A tyrosine in a helix near a hydrophobic patch is the landmark of the site considered here. The target is the fourth winged-helix domain-containing protein of elongation factor SelB from Clostridia, possibly represented by a single domain, and the binder is a 124-residue nanobody. All structures and binding outcomes described here are computed, and none comes from an experiment.

Target sequence: MLKTRILEKNCYEEAKKLIYDYIKKNGSITAAQWRDLLNTSRKYAVALLENFDSIKLTKRIDDKRVLQD

Starting nanobody: QVKLEESGGGLVQAGGSLRLSCAASERTFNRHNTAWFRQAPGAEREFVAVISRNGDSAYYADSVKGRFTISRDNAKVTVYLQMNNLKREDTAVYFCAVIVVRESGDYISVKLYWGQGTQVTVSS

Predicted complex (target, then binder):
């Protein structure tokens, strides 16, 4: 299983701020949009989304993520 | 490492237009997606738009969709933000950022490199 390990804490915090800023303005994000925003593979994009779900930053609803209060 | 320089900001009447530029010091800029963010006084910085490294796709915040267009010219190592039909709520410092993502085995690293910003002020 791919683990989302950021070499520095600030890189992880930047990824969190990026997705937060996007969803705050757009309401939701799909895995494909997140993959494209980062210009990375689906494997890495989904691994980050699952991490954000686990820390309750995001919540998966069908094919989208929204912010979790 | 990558140095970004925003330009094109200024004072404009509501309904007017401005074009912002984000010029990079190194052609490695062309290998990454680039985004615009903005920050008004007393507010959190917010996403505005992002463009893919080759210019084939772009995503926008709902509040600017239809009014703003992000584009790029990789020969000039520059990303643009065309802002039309400007409104008072568009008043902010606008920052460009390059989104550098590195993958290595089980690890991913996301780092944003920021310019210093350019002021956009929309008067009524």
């Amino acid at each position: 299983m791919l683990k989302t390990r950021i070499l520095e804490k600030n890189c992880y915090e930047e990824a969190k701020k990026l997705i937060y800023d996007y969803i705050k303005k757009n309401g939701s994000i799909t895995a494909a949009q997140w993959r494209d925003l980062l210009n990375t593979s689906r494997k890495y994009a989904v691994a980050l989304l699952e991490n954000f779900d686990s820390i309750k930053l995001t919540k998966r609803i069908d094919d989208k993520r929204v912010l979790q209060d | 490492q990558v140095k970004l320089e925003e330009s094109g900001g200024g004072l404009v009447q509501a309904g007017g237009s401005l074009r912002l530029s984000c010029a990079a010091s190194e052609r490695t800029f062309n290998r990454h997606n680039t985004a615009w963010f903005r920050q008004a006084p007393g507010a959190e910085r917010e996403f505005v738009a992002v463009i893919s490294r080759n210019g084939d796709s772009a995503y926008y915040a709902d509040s600017v969709k239809g009014r703003f267009t992000i584009s790029r010219d990789n020969a000039k190592v520059t990303v643009y933000l065309q802002m039309n039909n400007l409104k008072r709520e568009d008043t902010a410092v606008y920052f460009c950022a390059v989104i550098v993502v590195r993958e290595s085995g089980d690890y991913i690293s996301v780092k944003l490199y920021w310019g210093q910003g350019t002021q956009v002020t929309v008067s009524s």

Residues are numbered sequentially along each chain, without an antibody numbering scheme. In the starting model, the nanobody's CDR3 runs from the target's N-terminal loop and the landmark Y44 across target A15, L18 and L38. CDR1 and CDR2 meet target D36 and L37, while the framework lies against target D21, Y22, K24 and K25. Each round makes a mutation in the nanobody and compares the result with the running best.

Round 1 tests Y107P in CDR3, where the tyrosine packs against target R5. The variant ranks far worse than the starting design and is dropped. It cannot be placed on the target with confidence. Proline removes the aromatic ring, lacks a backbone NH and restricts the chain, any of which could disturb the pairing of neighboring binder I108 with the target's N-terminal loop.

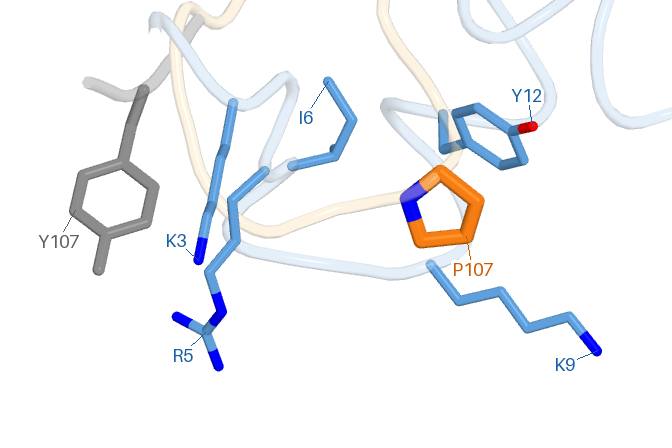
Y107P, overlaid on the earlier design's pose near target R5 and I6, with the old side chain gray, the new one orange and target residues blue. These views use one predicted model apiece and draw its polar contacts as dashes; only those that persist from model to model count as bonds in the text.

Round 2 makes S109G, at a CDR3 serine that only grazes target C11. Predicted binding is stronger, and the variant becomes the running best. The glycine lies lightly against target L7 and C11, and the backbone of binder I108 now hydrogen-bonds to L7 as well as R5. Removing the side chain may let CDR3 settle closer to this loop.

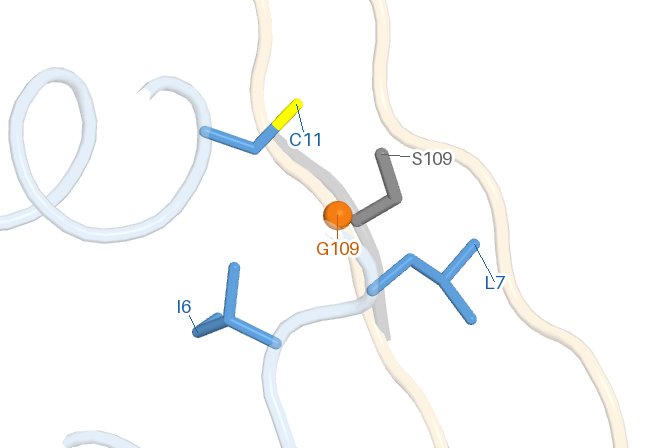
S109G beside target I6, L7 and C11.

Round 3 introduces I108D. This CDR3 isoleucine packs among target T4, T40, Y44 and L48, besides making those backbone bonds. The aspartate variant scores far below the running best and is discarded. No reliable pose emerges, probably because a short, charged side chain can neither fill this largely nonpolar recess nor shed its water cheaply there.

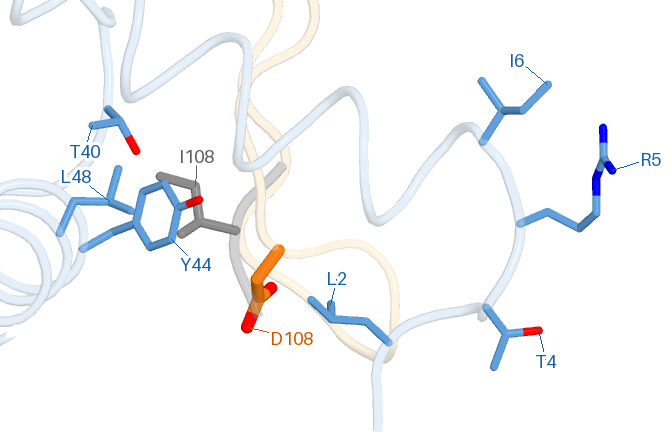
I108D among target T4, R5, T40, Y44 and L48.

In round 4, I99E replaces a CDR3 isoleucine that rests on target L18. Predicted binding is much weaker, so isoleucine stays. The variant has no well-defined placement on the target. A carboxylate gains little from facing a leucine, and the likely cost is a lost hydrophobic contact together with a poorly solvated charge.

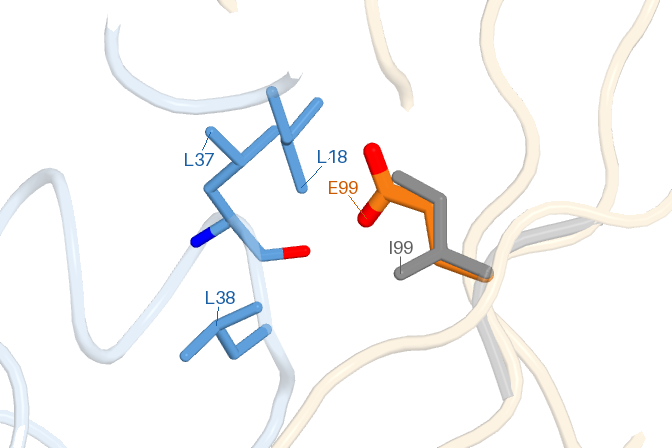
I99E, overlaid on the earlier design's pose, with target L18, L37 and L38.

Round 5 examines V101T, at a CDR3 valine that packs against target L38. The variant ranks better and is carried forward along with S109G. The threonine hydrogen-bonds to the backbone of L38. Because it has nearly the shape of valine, it can presumably occupy the same space while offering a hydroxyl to the polar main chain of this target loop.

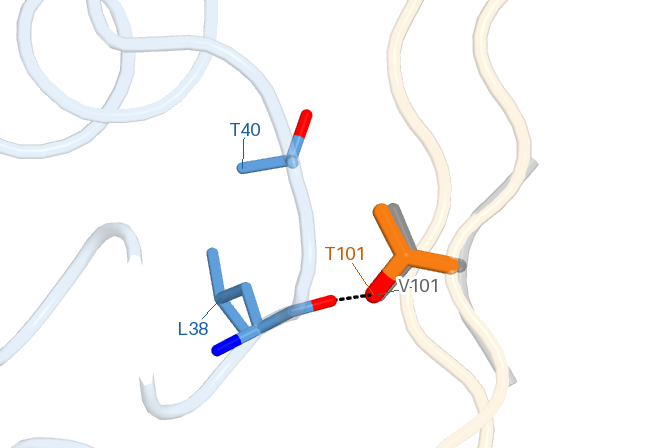
V101T next to target L38 and T40.

Round 6 tries L112G. This CDR3 leucine packs on target L18, and its backbone hydrogen-bonds to target E14. The result scores far below the running best, which keeps its leucine. The modelled binding mode becomes uncertain. Glycine could in principle keep the backbone bond, so the loss more likely reflects the uncovering of L18, or added flexibility at the end of CDR3.

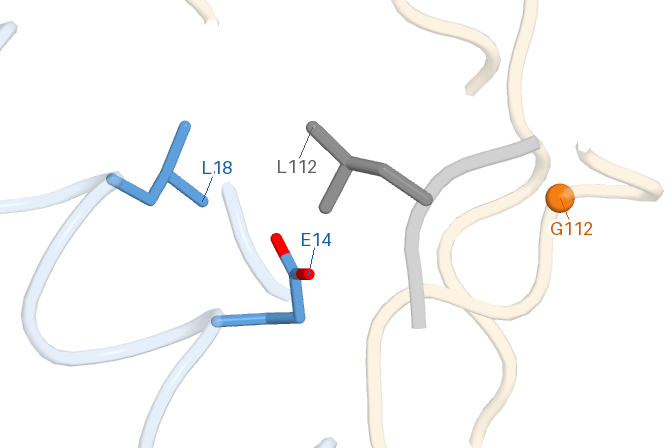
L112G with target E14 and L18.

Round 7 makes G109K, where the glycine brushes target I6, L7 and C11. The variant ranks worse, and glycine is retained. The lysine packs against target E8 and C11, and binder E103 gains a hydrogen bond to the backbone of target S41. However, binder D106 loses its backbone bond to target R5, and binder Y107 no longer packs on R5 or L7. Since serine also ranks below glycine, a side chain here may hold CDR3 away from the N-terminal loop.

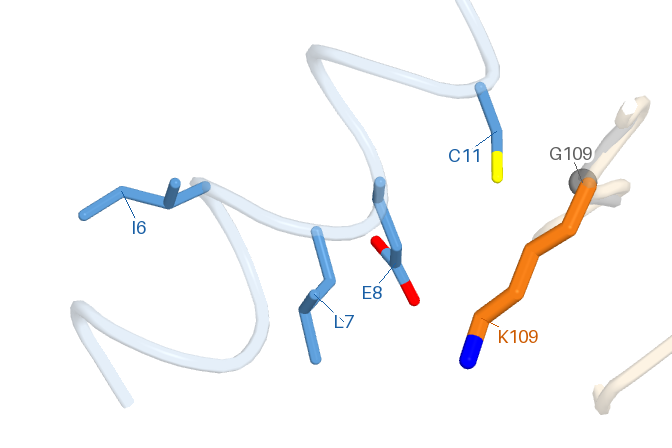
G109K alongside target I6, L7, E8 and C11.

Round 8 tests V110I, adding a carbon to a CDR3 valine seated against target A15 and L38. Predicted binding is far weaker, and the mutation is not kept. The isoleucine touches the same residues, while neighboring binder K111 loses its packing on target E14. That modest change hardly explains so large a drop, though a tight space in which extra bulk displaces the loop would be consistent with it.

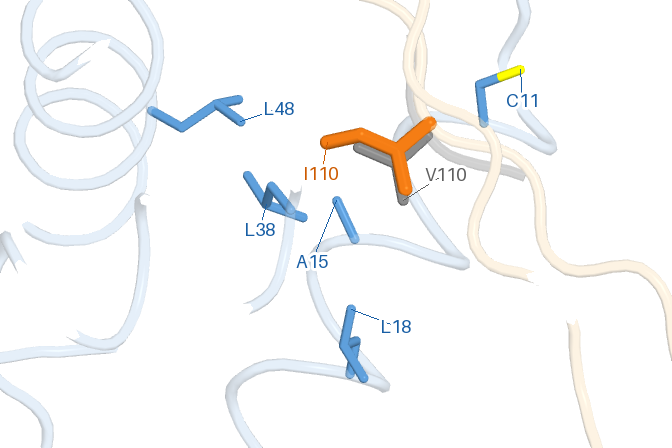
V110I with target C11, A15, L18, L38 and L48.

In round 9, V110A shortens the same valine, which contacts target A15 and L38. This variant ranks far worse than the running best and is set aside. Its position on the target is not reliably predicted. Alanine probably leaves a gap between the nonpolar surfaces, which, taken with the isoleucine result, suggests a narrow tolerance for size.

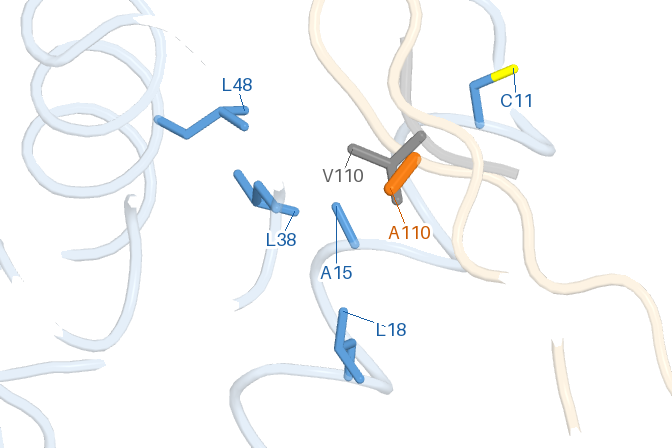
V110A with target C11, A15, L18, L38 and L48.

Round 10 introduces R53W in CDR2, where the arginine makes only glancing contact with target N39. The variant scores above the running best and replaces it. Tryptophan is just as marginally in touch with N39. Meanwhile, binder D106 and I108 lose their backbone bonds to target R5, and binder Y107 loses its packing on target L7. The contacts do not account for the gain.

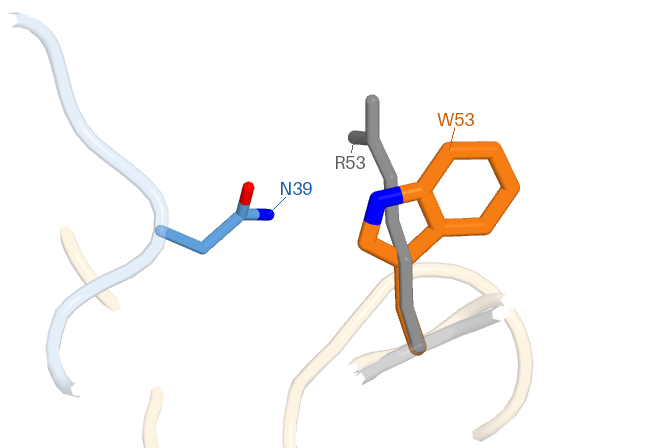
R53W near target N39.

Round 11 examines G105K, at a CDR3 glycine whose backbone hydrogen-bonds to target Y44. Predicted binding is much weaker, so glycine remains. The lysine only skims Y44, the hydrogen bond is gone, and binder I108 no longer packs on target T40, although binder L112 gains packing on target E14. Glycine may allow a close approach or a backbone turn that a long side chain prevents.

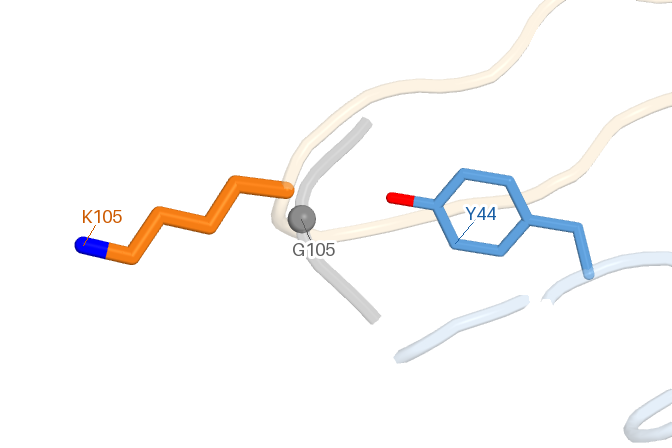
G105K beside target Y44.

Round 12 makes K111Y. This CDR3 lysine lies against target E14 and forms a salt bridge with it. The tyrosine variant ranks far worse and goes no further. No dependable model of the complex results. Tyrosine cannot supply the complementary charge, and its rigid ring may also fit less well against the helix than a flexible lysine.

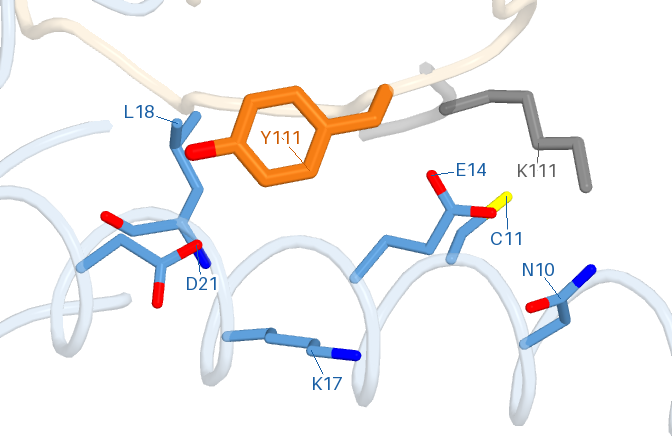
K111Y, overlaid on the earlier design's pose, with target C11, E14, K17 and L18.

Round 13 tries V110R, at the valine packed against target A15 and L38. It scores far below the running best, and valine is kept. The variant lacks a trustworthy pose. Arginine brings both length and charge to a nonpolar spot, and its result fits the inference from isoleucine and alanine that the space closely matches valine.

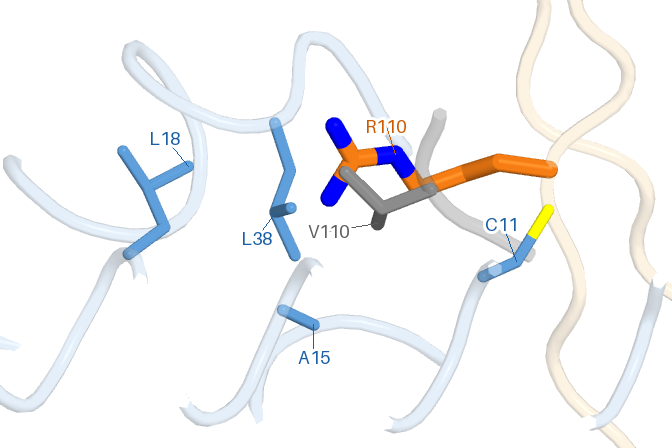
V110R with target C11, A15, L18 and L38.

In round 14, S57T changes a CDR2 serine that has no persistent contact with the target. The variant ranks better and becomes the running best. The threonine just reaches target D36. Its extra methyl group might add a little contact or steady CDR2, but so light a touch leaves the reason uncertain.

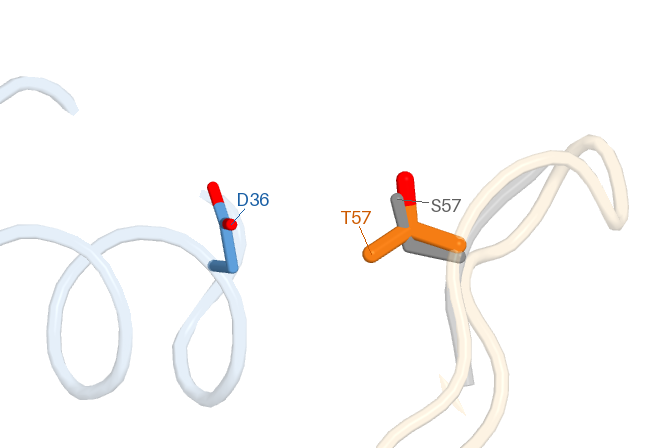
S57T near target D36.

Round 15 tests Y59F. This CDR2 tyrosine packs on target Q33 and D36 and hydrogen-bonds to D36. Predicted binding is far weaker, and the tyrosine stays. Phenylalanine preserves the packing and extends it to target L37, but cannot make the hydrogen bond. Binder D62 also loses its backbone hydrogen bond with target N26, while binder R45 is no longer close to the like charge of target K17. Since only a hydroxyl is removed, its bond to D36 is the likeliest source of the difference.

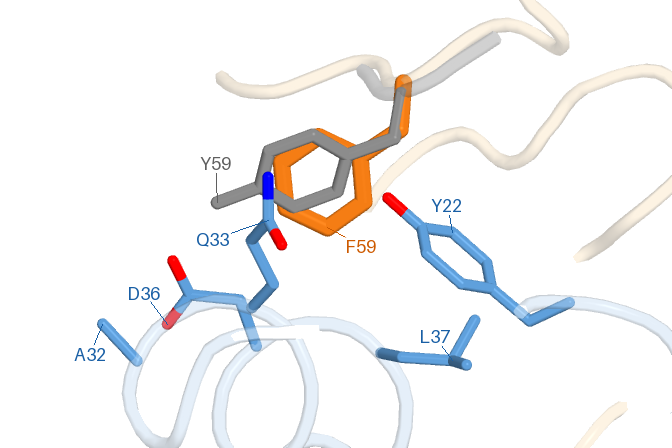
Y59F with target Y22, Q33, D36 and L37.

Round 16 introduces N33S in CDR1, where the asparagine hydrogen-bonds to the backbone of target D36 and L37. The variant ranks about level with the running best, so asparagine is retained. Serine keeps these bonds and also packs on L37. Elsewhere, binder R31 and W53 gain contacts with target N39, as does binder F47 with target K25, while binder F37, E44 and D62 lose contacts with target L18, Y20 and N26, respectively. Either neutral donor appears able to serve, with the other shifts roughly cancelling.

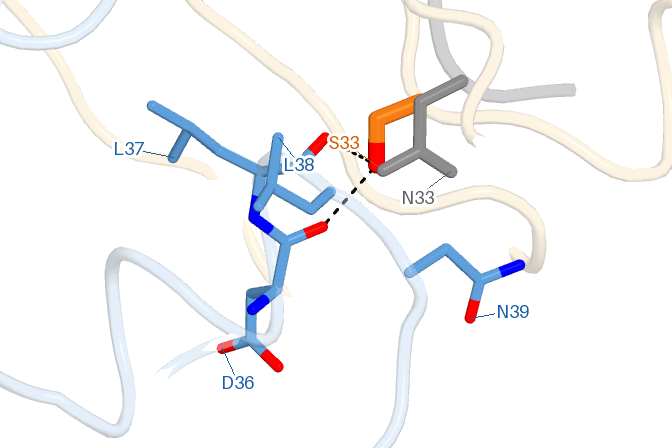
N33S with target D36, L37, L38 and N39.

Round 17 makes N33D, at the same asparagine bonded to the backbone of target D36 and L37. The variant scores far below the running best and is not adopted. Its binding mode is unresolved. Aspartate resembles asparagine in shape but, unlike asparagine or serine, normally cannot donate a side-chain hydrogen bond. It probably sets a negative charge against backbone carbonyls, close to the acidic D36.

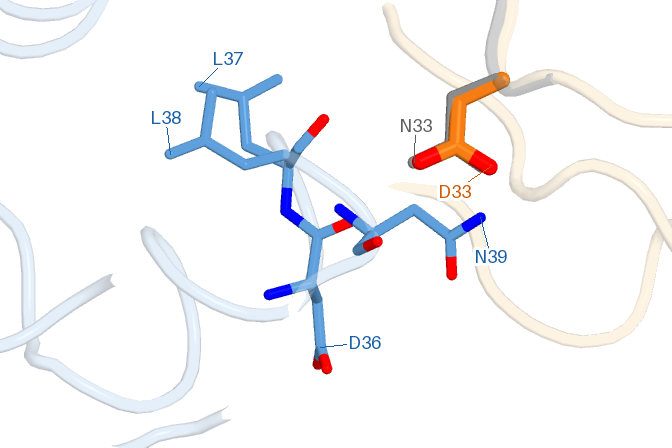
N33D, overlaid on the earlier design's pose, with target D36, L37, L38 and N39.

The best design overall is the one from round 14, carrying R53W/S57T/V101T/S109G. It ranks far better than the starting nanobody, and its interface is predicted with confidence. The backbone bonds to target R5 and the packing on target L7 that lapse in round 10 are present in this model.

Final nanobody: QVKLEESGGGLVQAGGSLRLSCAASERTFNRHNTAWFRQAPGAEREFVAVISWNGDTAYYADSVKGRFTISRDNAKVTVYLQMNNLKREDTAVYFCAVIVTRESGDYIGVKLYWGQGTQVTVSS

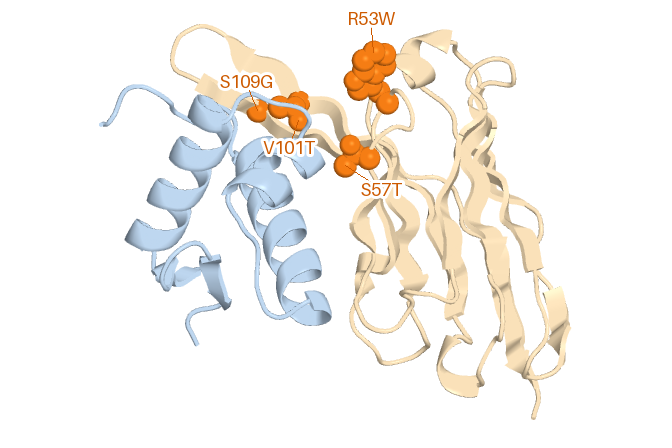
The whole final complex, with the target pale blue, the binder pale orange and the side chains that differ from the start as orange spheres.

Against this target, the predictions favor a closely fitted hydrophobic core supplied by CDR3. Binder I108 sits against target T4, Y44 and L48, binder I99 and L112 cover target L18, and binder V110 fits against target A15 and L38, where valine outperforms every larger or smaller residue tried. Glycine is preferred at binder positions 105 and 109, and tyrosine over proline at 107, apparently keeping CDR3 close to target Y44 and the N-terminal loop.

Around that core, the models favor specific polar partners: binder K111 for target E14, the hydroxyl of binder Y59 for target D36, threonine at binder 101 for the backbone of target L38, and a neutral donor, asparagine or serine, at binder 33 for the backbone of target D36 and L37. Binder W53 and T57 help at the rim, for unclear reasons. The framework adds aromatic packing and salt bridges along target L18 to K25, but those positions are untested. The changes to avoid, by these predictions, are charges in the hydrophobic core or at binder 33, shrinking the core side chains, adding bulk where CDR3 runs close to the target, and trading the polar partners of target E14 or D36 for aromatic packing alone.